The binder covered a largely helical surface of the target, Transmembrane protein 214-like from Euteleostomi. Nonpolar and aromatic side chains made up much of this patch, with arginines and a lysine among its polar groups.

Target sequence: MVTVKELTRNAFLSLSAGEPLHGYRVCIQAILQDKPRMATQNLPEYLELLRSVQNRPVKCLTIMWALGQAGYYDLSQGLRVWLGIMLPVLGVKSLSSYAIAYLERLLLLHANLTKGFGIMGPKEFFPLLDFAFMPKNALSSGLQDQLRRLYPRLKALAFGAKPESTLHTYLPSFLSRATPHCPDDMKRE

Starting nanobody: QVQLQESGGGLVQAGGSLRLSCAVSGSISKIILTGWYRQAPGKQREFVASITDEGDTEYRDSVKGRFTISRDNAKNTVYLQMNSLKPEDTAVYYCNALIIIDDLPGSDEFYWGQGTQVTVSS

Predicted complex (target, then binder):
């Protein structure tokens, strides 16, 4: 069975060998047009791969690019990719520009955000707040400004159309004094 | 549409220096990653160096300390400064870039230049 994981590895191998990626892009897009959930089947495994090669921006960006193709056709799958892959590495300087550019474009493509409701919970929302608003973080001021401009849409995704009932779900995390959920286990070499 | 144009190649003596340039033109929103690859006759294309739009770099081990990649965002141009050149650095050098084009999220593409010859003589 050919999977998005196998296509992602083949896309990386093609780029590392200096071959054009056009054929792999078309294949990934064709698969995800038919079965967009294939991009999200193994996200924890892809995150482990990213962390193992975080000093290699070309490899990391190839993985993010390939999985990100799911957001072309499906807001919910694009959000799952972003939250499961790109948010955990948002503090990695070599990757943050692409991760934020992807989020901005995902949210612009899908003007109706209701298909993304119910995906982002407190564990994802509060690290995003830290990146957007804390004065000391890994993002450049320009990238922070971009993320802050997306805040109204991120708030809508986190709280949906009914903020009061969603607030009950979030209250324990609002009252928490725990350290923000940044990707603390991103390795440095 | 989008085009990558390399320049700066040529013939140089061992121990010499060259500076390659890669200019990106066309309708683009953002260049995320630019890199250099090389291919010697009869060999496969291999990674040389890359730089992100935030300035983070990666190098092939055999060129670390001799080659430096840099960028000029105002000119959409990336440079490869090659010092202490050796005959084994002889190859066609290709520029590659990951580029975002505004109107279609997920339309990100990797683009290649046509290559510039670098020849290092003994």
């Amino acid at each position: 069975m050919v999977t998005v994981k196998e296509l992602t590895r083949n896309a990386f191998l093609s780029l590392s060998a200096g071959e054009p990626l056009h054929g792999y892009r078309v294949c990934i897009q064709a698969i995800l047009q038919d079965k967009p959930r294939m991009a999200t089947q193994n996200l924890p495994e892809y995150l482990e791969l990213l962390r193992s090669v975080q000093n290699r921006p070309v490899k990391c960006l190839t993985i993010m690019w390939a999985l990100g193709q799911a957001g072309y056709y499906d807001l919910s799958q694009g959000l799952r990719v972003w939250l499961g892959i790109m948010l955990p590495v948002l503090g990695v300087k070599s990757l943050s520009s692409y991760a934020i550019a992807y989020l901005e474009r995902l949210l612009l493509l899908h003007a109706n955000l209701t298909k993304g409701f119910g995906i982002m919970g407190p564990k994802e929302f509060f690290p995003l707040l830290d990146f957007a608003f804390m004065p000391k973080n890994a993002l450049s001021s320009g990238l922070q400004d971009q993320l802050r401009r997306l805040y109204p849409r991120l708030k809508a995704l986190a709280f949906g159309a009914k903020p009061e009932s969603t607030l009950h779900t979030y209250l324990p995390s609002f009252l928490s004094r725990a350290t923000p959920h940044c990707p603390d286990d991103m390795k440095r070499e | 549409q989008v085009q990558l144009q390399e320049s700066g190649g040529g013939l140089v003596q061992a121990g010499g220096s060259l500076r390659l340039s890669c200019a990106v033109s066309g309708s683009i929103s953002k260049i995320i990653l630019t890199g250099w690859y090389r291919q010697a006759p009869g060999k496969q294309r291999e990674f040389v160096a890359s730089i992100t739009d935030e300035g983070d770099t990666e190098y092939r081990d055999s060129v670390k300390g001799r080659f430096t990649i840099s960028r000029d965002n105002a000119k959409n141009t990336v440079y490869l400064q090659m010092n202490s050149l050796k005959p084994e650095d002889t190859a066609v050098y290709y520029c590659n870039a990951l580029i975002i084009i505004d109107d279609l999220p997920g339309s990100d593409e990797f683009y290649w230049g046509q290559g510039t010859q670098v020849t290092v003589s003994s």

Each chain is numbered sequentially, without an antibody scheme. All structures and binding outcomes here came from computation, not experiment.

At the outset, the binder's I32, L33, L98 and F110 lay against a hydrophobic patch formed by target L15, L21, V58, L61, W65 and Y98. Binder E58, D108 and E109 formed salt bridges with target R56, R105 and R25, respectively. Each design was compared with the parent sequence, the best one up to that point.

## Design 1: L98D and S107R

Together, L98D and S107R in CDR3 were predicted to be strongly deleterious. Binder L98 had rested against target Y98, while S107 only grazed target R105. The variant could not be placed reliably. Burying a carboxylate or bringing two arginines together could each have been costly.

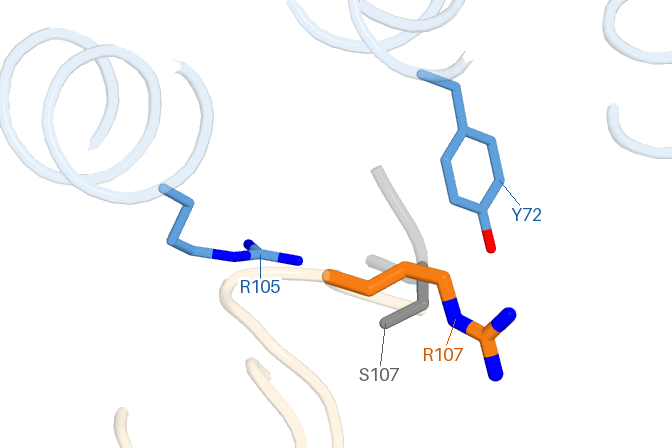
S107R near target Y72 and R105, with the variant overlaid on the parent's pose (old side chain gray, new orange, target blue). Dashes in these pictures mark polar contacts in a single prediction; the description keeps to bonds found in a majority of the models.

## Design 2: D108F

The CDR3 change D108F was predicted to be neutral and was not kept. The aspartate had hydrogen-bonded to target Y98 and paired with target R105. Phenylalanine gave up both bonds but packed against target W65 and Y98, suggesting that aromatic contact roughly compensated.

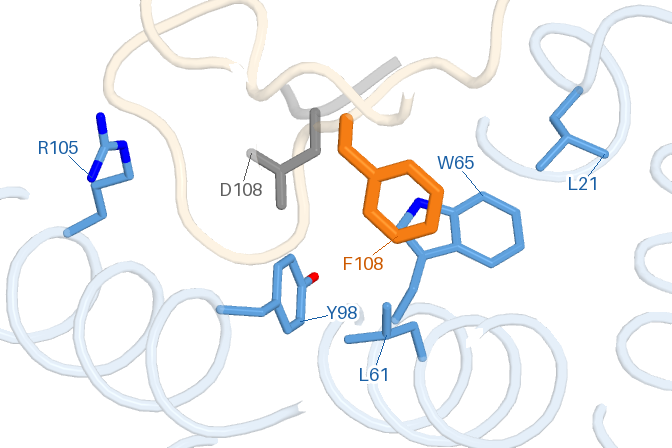
D108F with target L21, L61, W65, Y98 and R105.

## Design 3: E58I and I100P

Combining E58I in CDR2 with I100P in CDR3 gave a far poorer predicted binder. No dependable pose emerged. Isoleucine could not reproduce the salt bridge to target R56, and proline may have distorted the loop where I100 had met target R105.

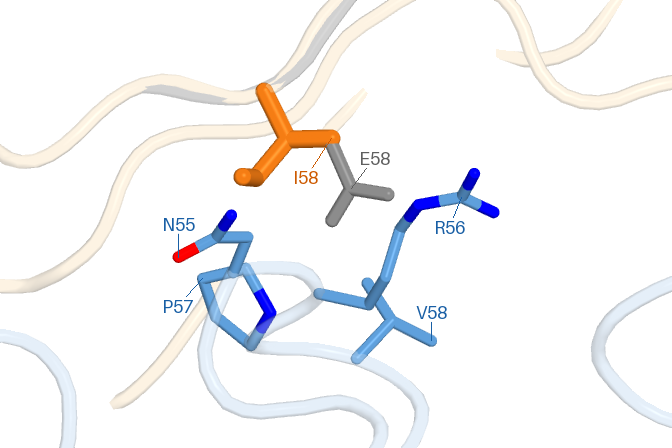
E58I overlaid on the parent's pose beside target N55, R56, P57 and V58.

## Design 4: L33E

L33E, in CDR1, was computed to be highly unfavorable. The leucine had packed against target V58 and L61, and the variant's position on the target was uncertain. These aliphatic neighbors probably offered nothing to repay the cost of stripping water from a glutamate.

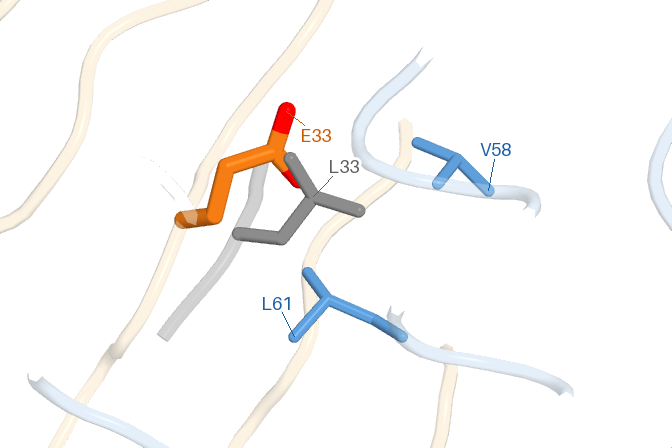
L33E next to target V58 and L61.

## Design 5: L104P

L104P, in CDR3, was expected to enhance affinity greatly and became the parent sequence. Leucine had only brushed target R105, and proline made no consistent contact. Elsewhere, binder D56 gained a salt bridge to target K93, and G106 a backbone hydrogen bond to target Y72. The benefit was presumably indirect, perhaps through loop shape.

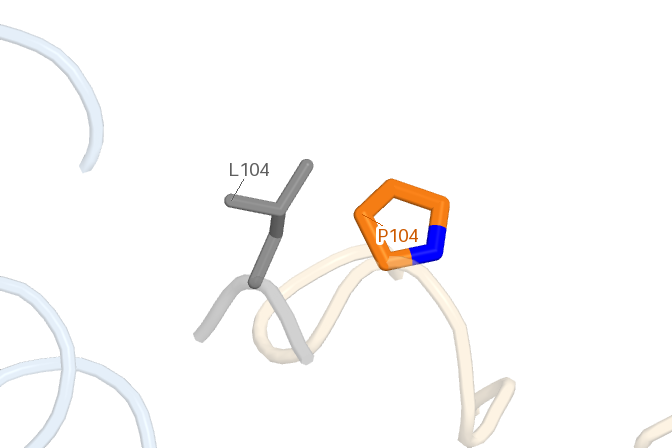
L104P, with the old binder overlaid on the new pose and no target residue close enough to draw.

## Design 6: I32L

The CDR1 change I32L was predicted to be strongly deleterious. Isoleucine had touched target L61 and Y98, whereas leucine reached only Y98. Binder contacts with target K93, S94 and Y72 also dropped away. Since these side chains are isomers, the position of the branch seemed to matter.

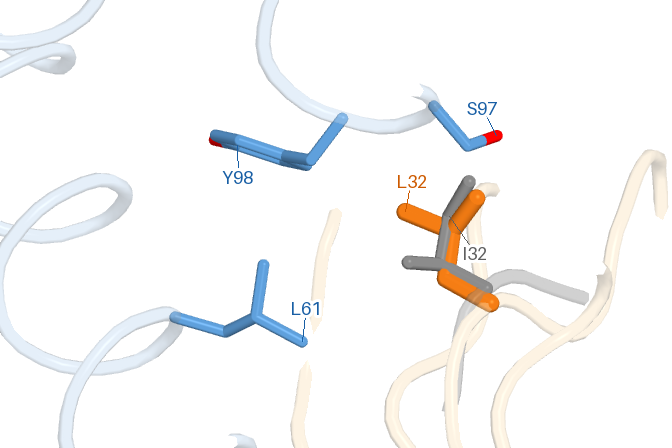
I32L with target L61, S97 and Y98.

## Design 7: E54S and L98F

With E54S in CDR2 and L98F in CDR3, the design was a poorer predicted binder. Serine largely withdrew from target K93. Phenylalanine added target L61 and W65 to the existing Y98 contact, but binder D108 no longer packed against that tyrosine. Crowding by the ring or the loss at K93 could have been responsible.

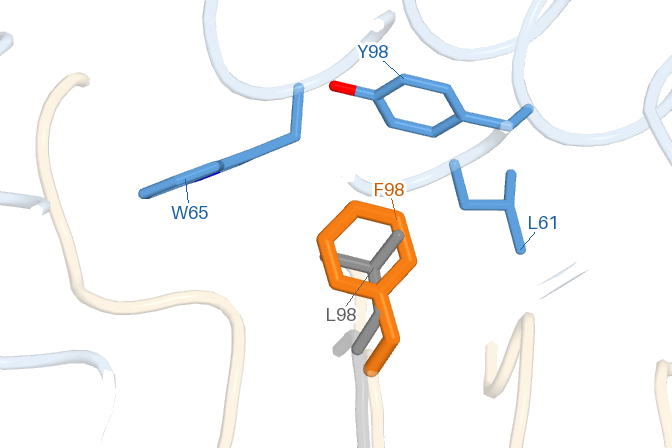
L98F among target L61, W65 and Y98.

## Design 8: D56V and G106R

D56V in CDR2 and G106R in CDR3 were jointly predicted to be beneficial, and both joined L104P in the parent sequence. Valine still packed against target K93 and S94, though without aspartate's salt bridge and hydrogen bond. Arginine exchanged the backbone bond to target Y72 for contact with target Q29, near the like-charged target R25. The contacts did not readily explain the gain, and neither change was tested alone.

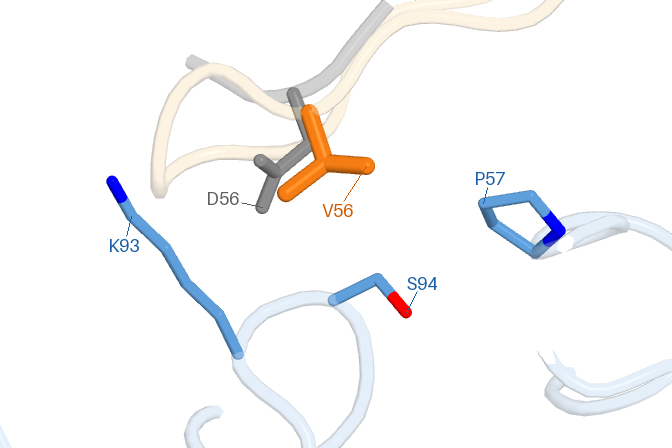
D56V beside target P57, K93 and S94.

## Design 9: I32Y and F110Y

Introducing I32Y in CDR1 and F110Y in CDR3 was expected to reduce affinity sharply. Binder Y32 reached target A101 but left L61, and binder K30 lost its hydrogen bond to target S97. Binder Y110 hydrogen-bonded to target T62 and stayed against W65, but left L15 and L21. The new contacts apparently did not repay the lost leucine packing.

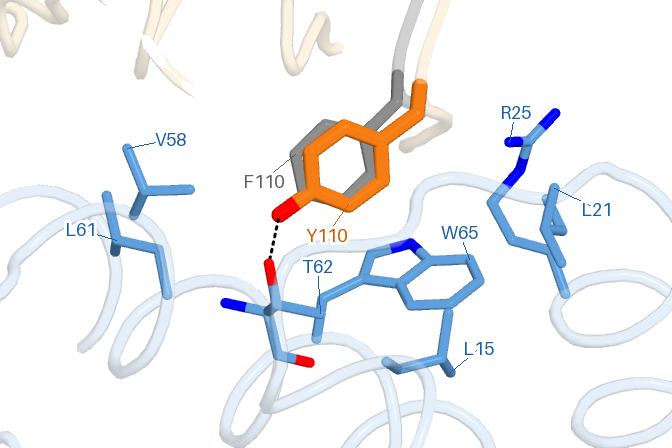
F110Y with target L15, L21, R25, V58, L61, T62 and W65.

## Design 10: E58P

E58P, in CDR2, gave a much poorer predicted binder. Proline still touched target P57 but lost both packing and charge pairing with target R56. Together with design 3, this pointed to a valuable salt bridge, although proline may also have strained the backbone.

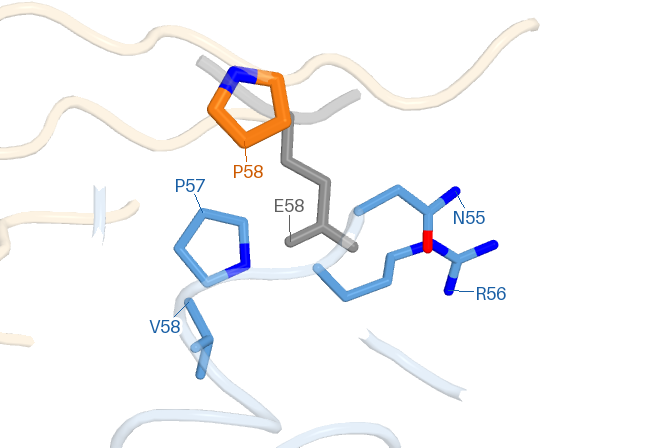
E58P near target N55, R56, P57 and V58.

## Design 11: P104L and F110W

The CDR3 pair P104L and F110W was predicted to be neutral, so the parent sequence stood. Binder position 104 remained peripheral, and tryptophan preserved phenylalanine's contacts with target L15, L21 and W65. Tryptophan may have offset the loss of proline, or proline may have mattered less in this background.

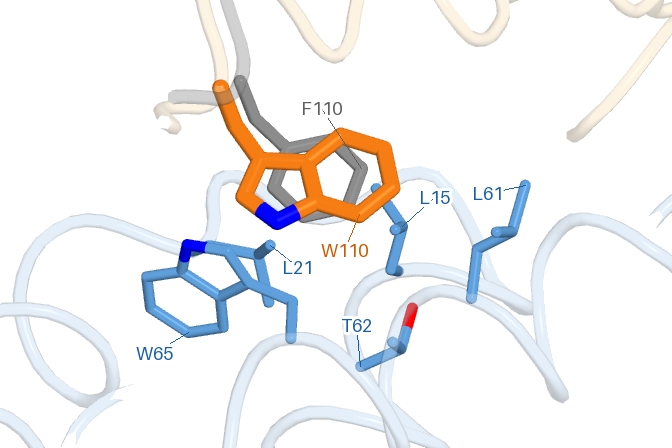
F110W with target L15, L21, L61, T62 and W65.

## Design 12: D53N and D108E

D53N in CDR2 with D108E in CDR3 was computed to be very unfavorable. Asparagine retained the hydrogen bond to target S97. Glutamate kept the bonds to target Y98 and R105 but lost the hydrogen bonds that D108 by then made to target W65 and Y72. Its extra length may have fitted poorly, though removing the charge at binder position 53 could also have contributed.

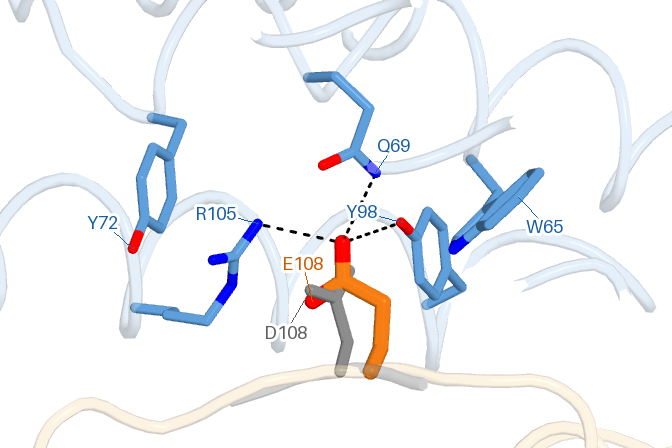
D108E among target W65, Q69, Y72, Y98 and R105.

## Design 13: T52A and E109Y

Pairing T52A in CDR2 with E109Y in CDR3 was expected to reduce affinity substantially. Alanine still touched target S94. Tyrosine gained hydrogen bonds to target H22 but forfeited the salt bridge to target R25, and binder Y37 left target L15. The lost charge pair was a plausible cause, but was not isolated.

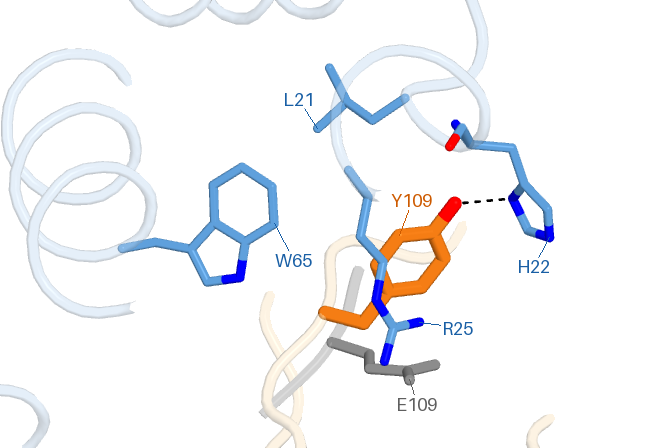
E109Y with target L21, H22, R25 and W65.

## Design 14: L98V

L98V, in CDR3, was predicted to be highly deleterious. Valine no longer held contact with target Y98, probably because it was too short. Binder Y37 also lost target L15, and binder D108 its hydrogen bond to target Y72.

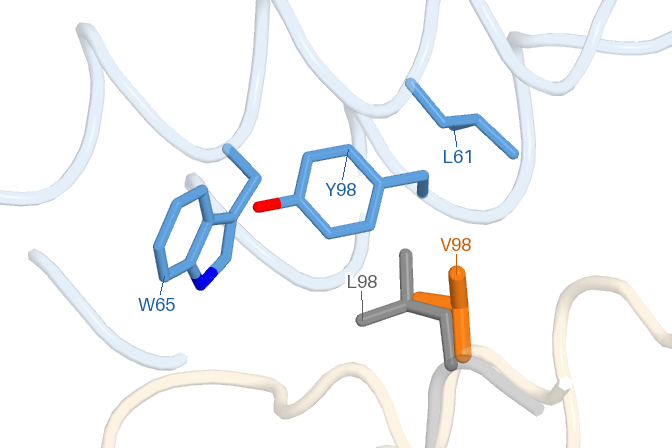
L98V near target L61, W65 and Y98.

## Design 15: I32H

The CDR1 change I32H was computed to be unfavorable. Histidine kept target Y98 but lost L61 and S97, while framework contacts with target L15 and G18 thinned. Every replacement at binder position 32 had lost target L61, suggesting that isoleucine's shape particularly suited this spot.

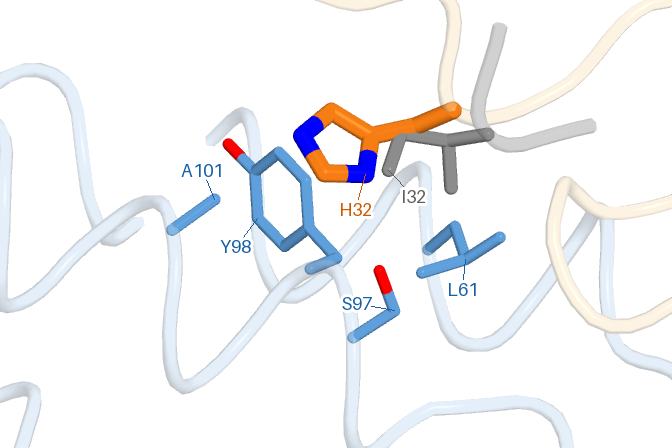
I32H with target L61, S97, Y98 and A101.

## What the predictions favored

Design 8, carrying D56V, L104P and G106R, was the best overall and a far better predicted binder than the start, with a confidently modelled interface.

Final sequence: QVQLQESGGGLVQAGGSLRLSCAVSGSISKIILTGWYRQAPGKQREFVASITDEGVTEYRDSVKGRFTISRDNAKNTVYLQMNSLKPEDTAVYYCNALIIIDDPPRSDEFYWGQGTQVTVSS

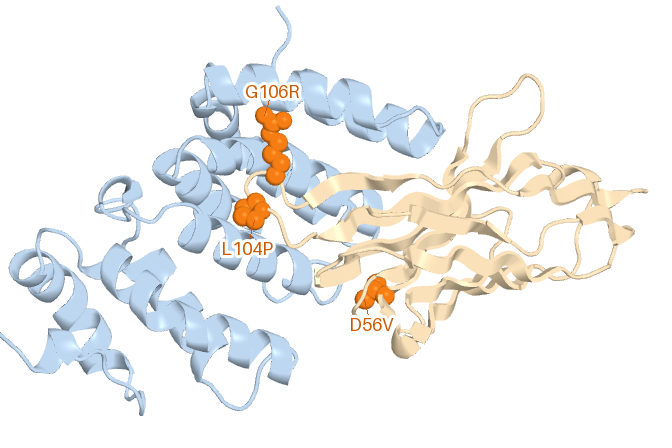
The final complex, with the target pale blue, the binder pale orange and the changed side chains as orange spheres.

The predictions favored closely fitted nonpolar side chains at the center: binder I32 and L33 against target L61, L98 against target Y98, and phenylalanine, or possibly tryptophan, at 110 against target L15, L21 and W65. Framework residues Y37, R45 and W112 extended the interface over target L15, A17 and G18.

Around this core, they favored acidic side chains facing arginines: binder E58 at target R56, E109 at target R25 and D108 at target R105, although phenylalanine had been tolerated at 108 in the starting sequence. Binder K30 and D53 supplied hydrogen bonds to target S97.

The predicted gains came from the margins, with proline at binder position 104 and the combination of V56 and R106. The changes to avoid were those that put charge into the hydrophobic patch, altered the shape of binder residues 32 or 98, or removed the carboxylates facing target R56 and R25.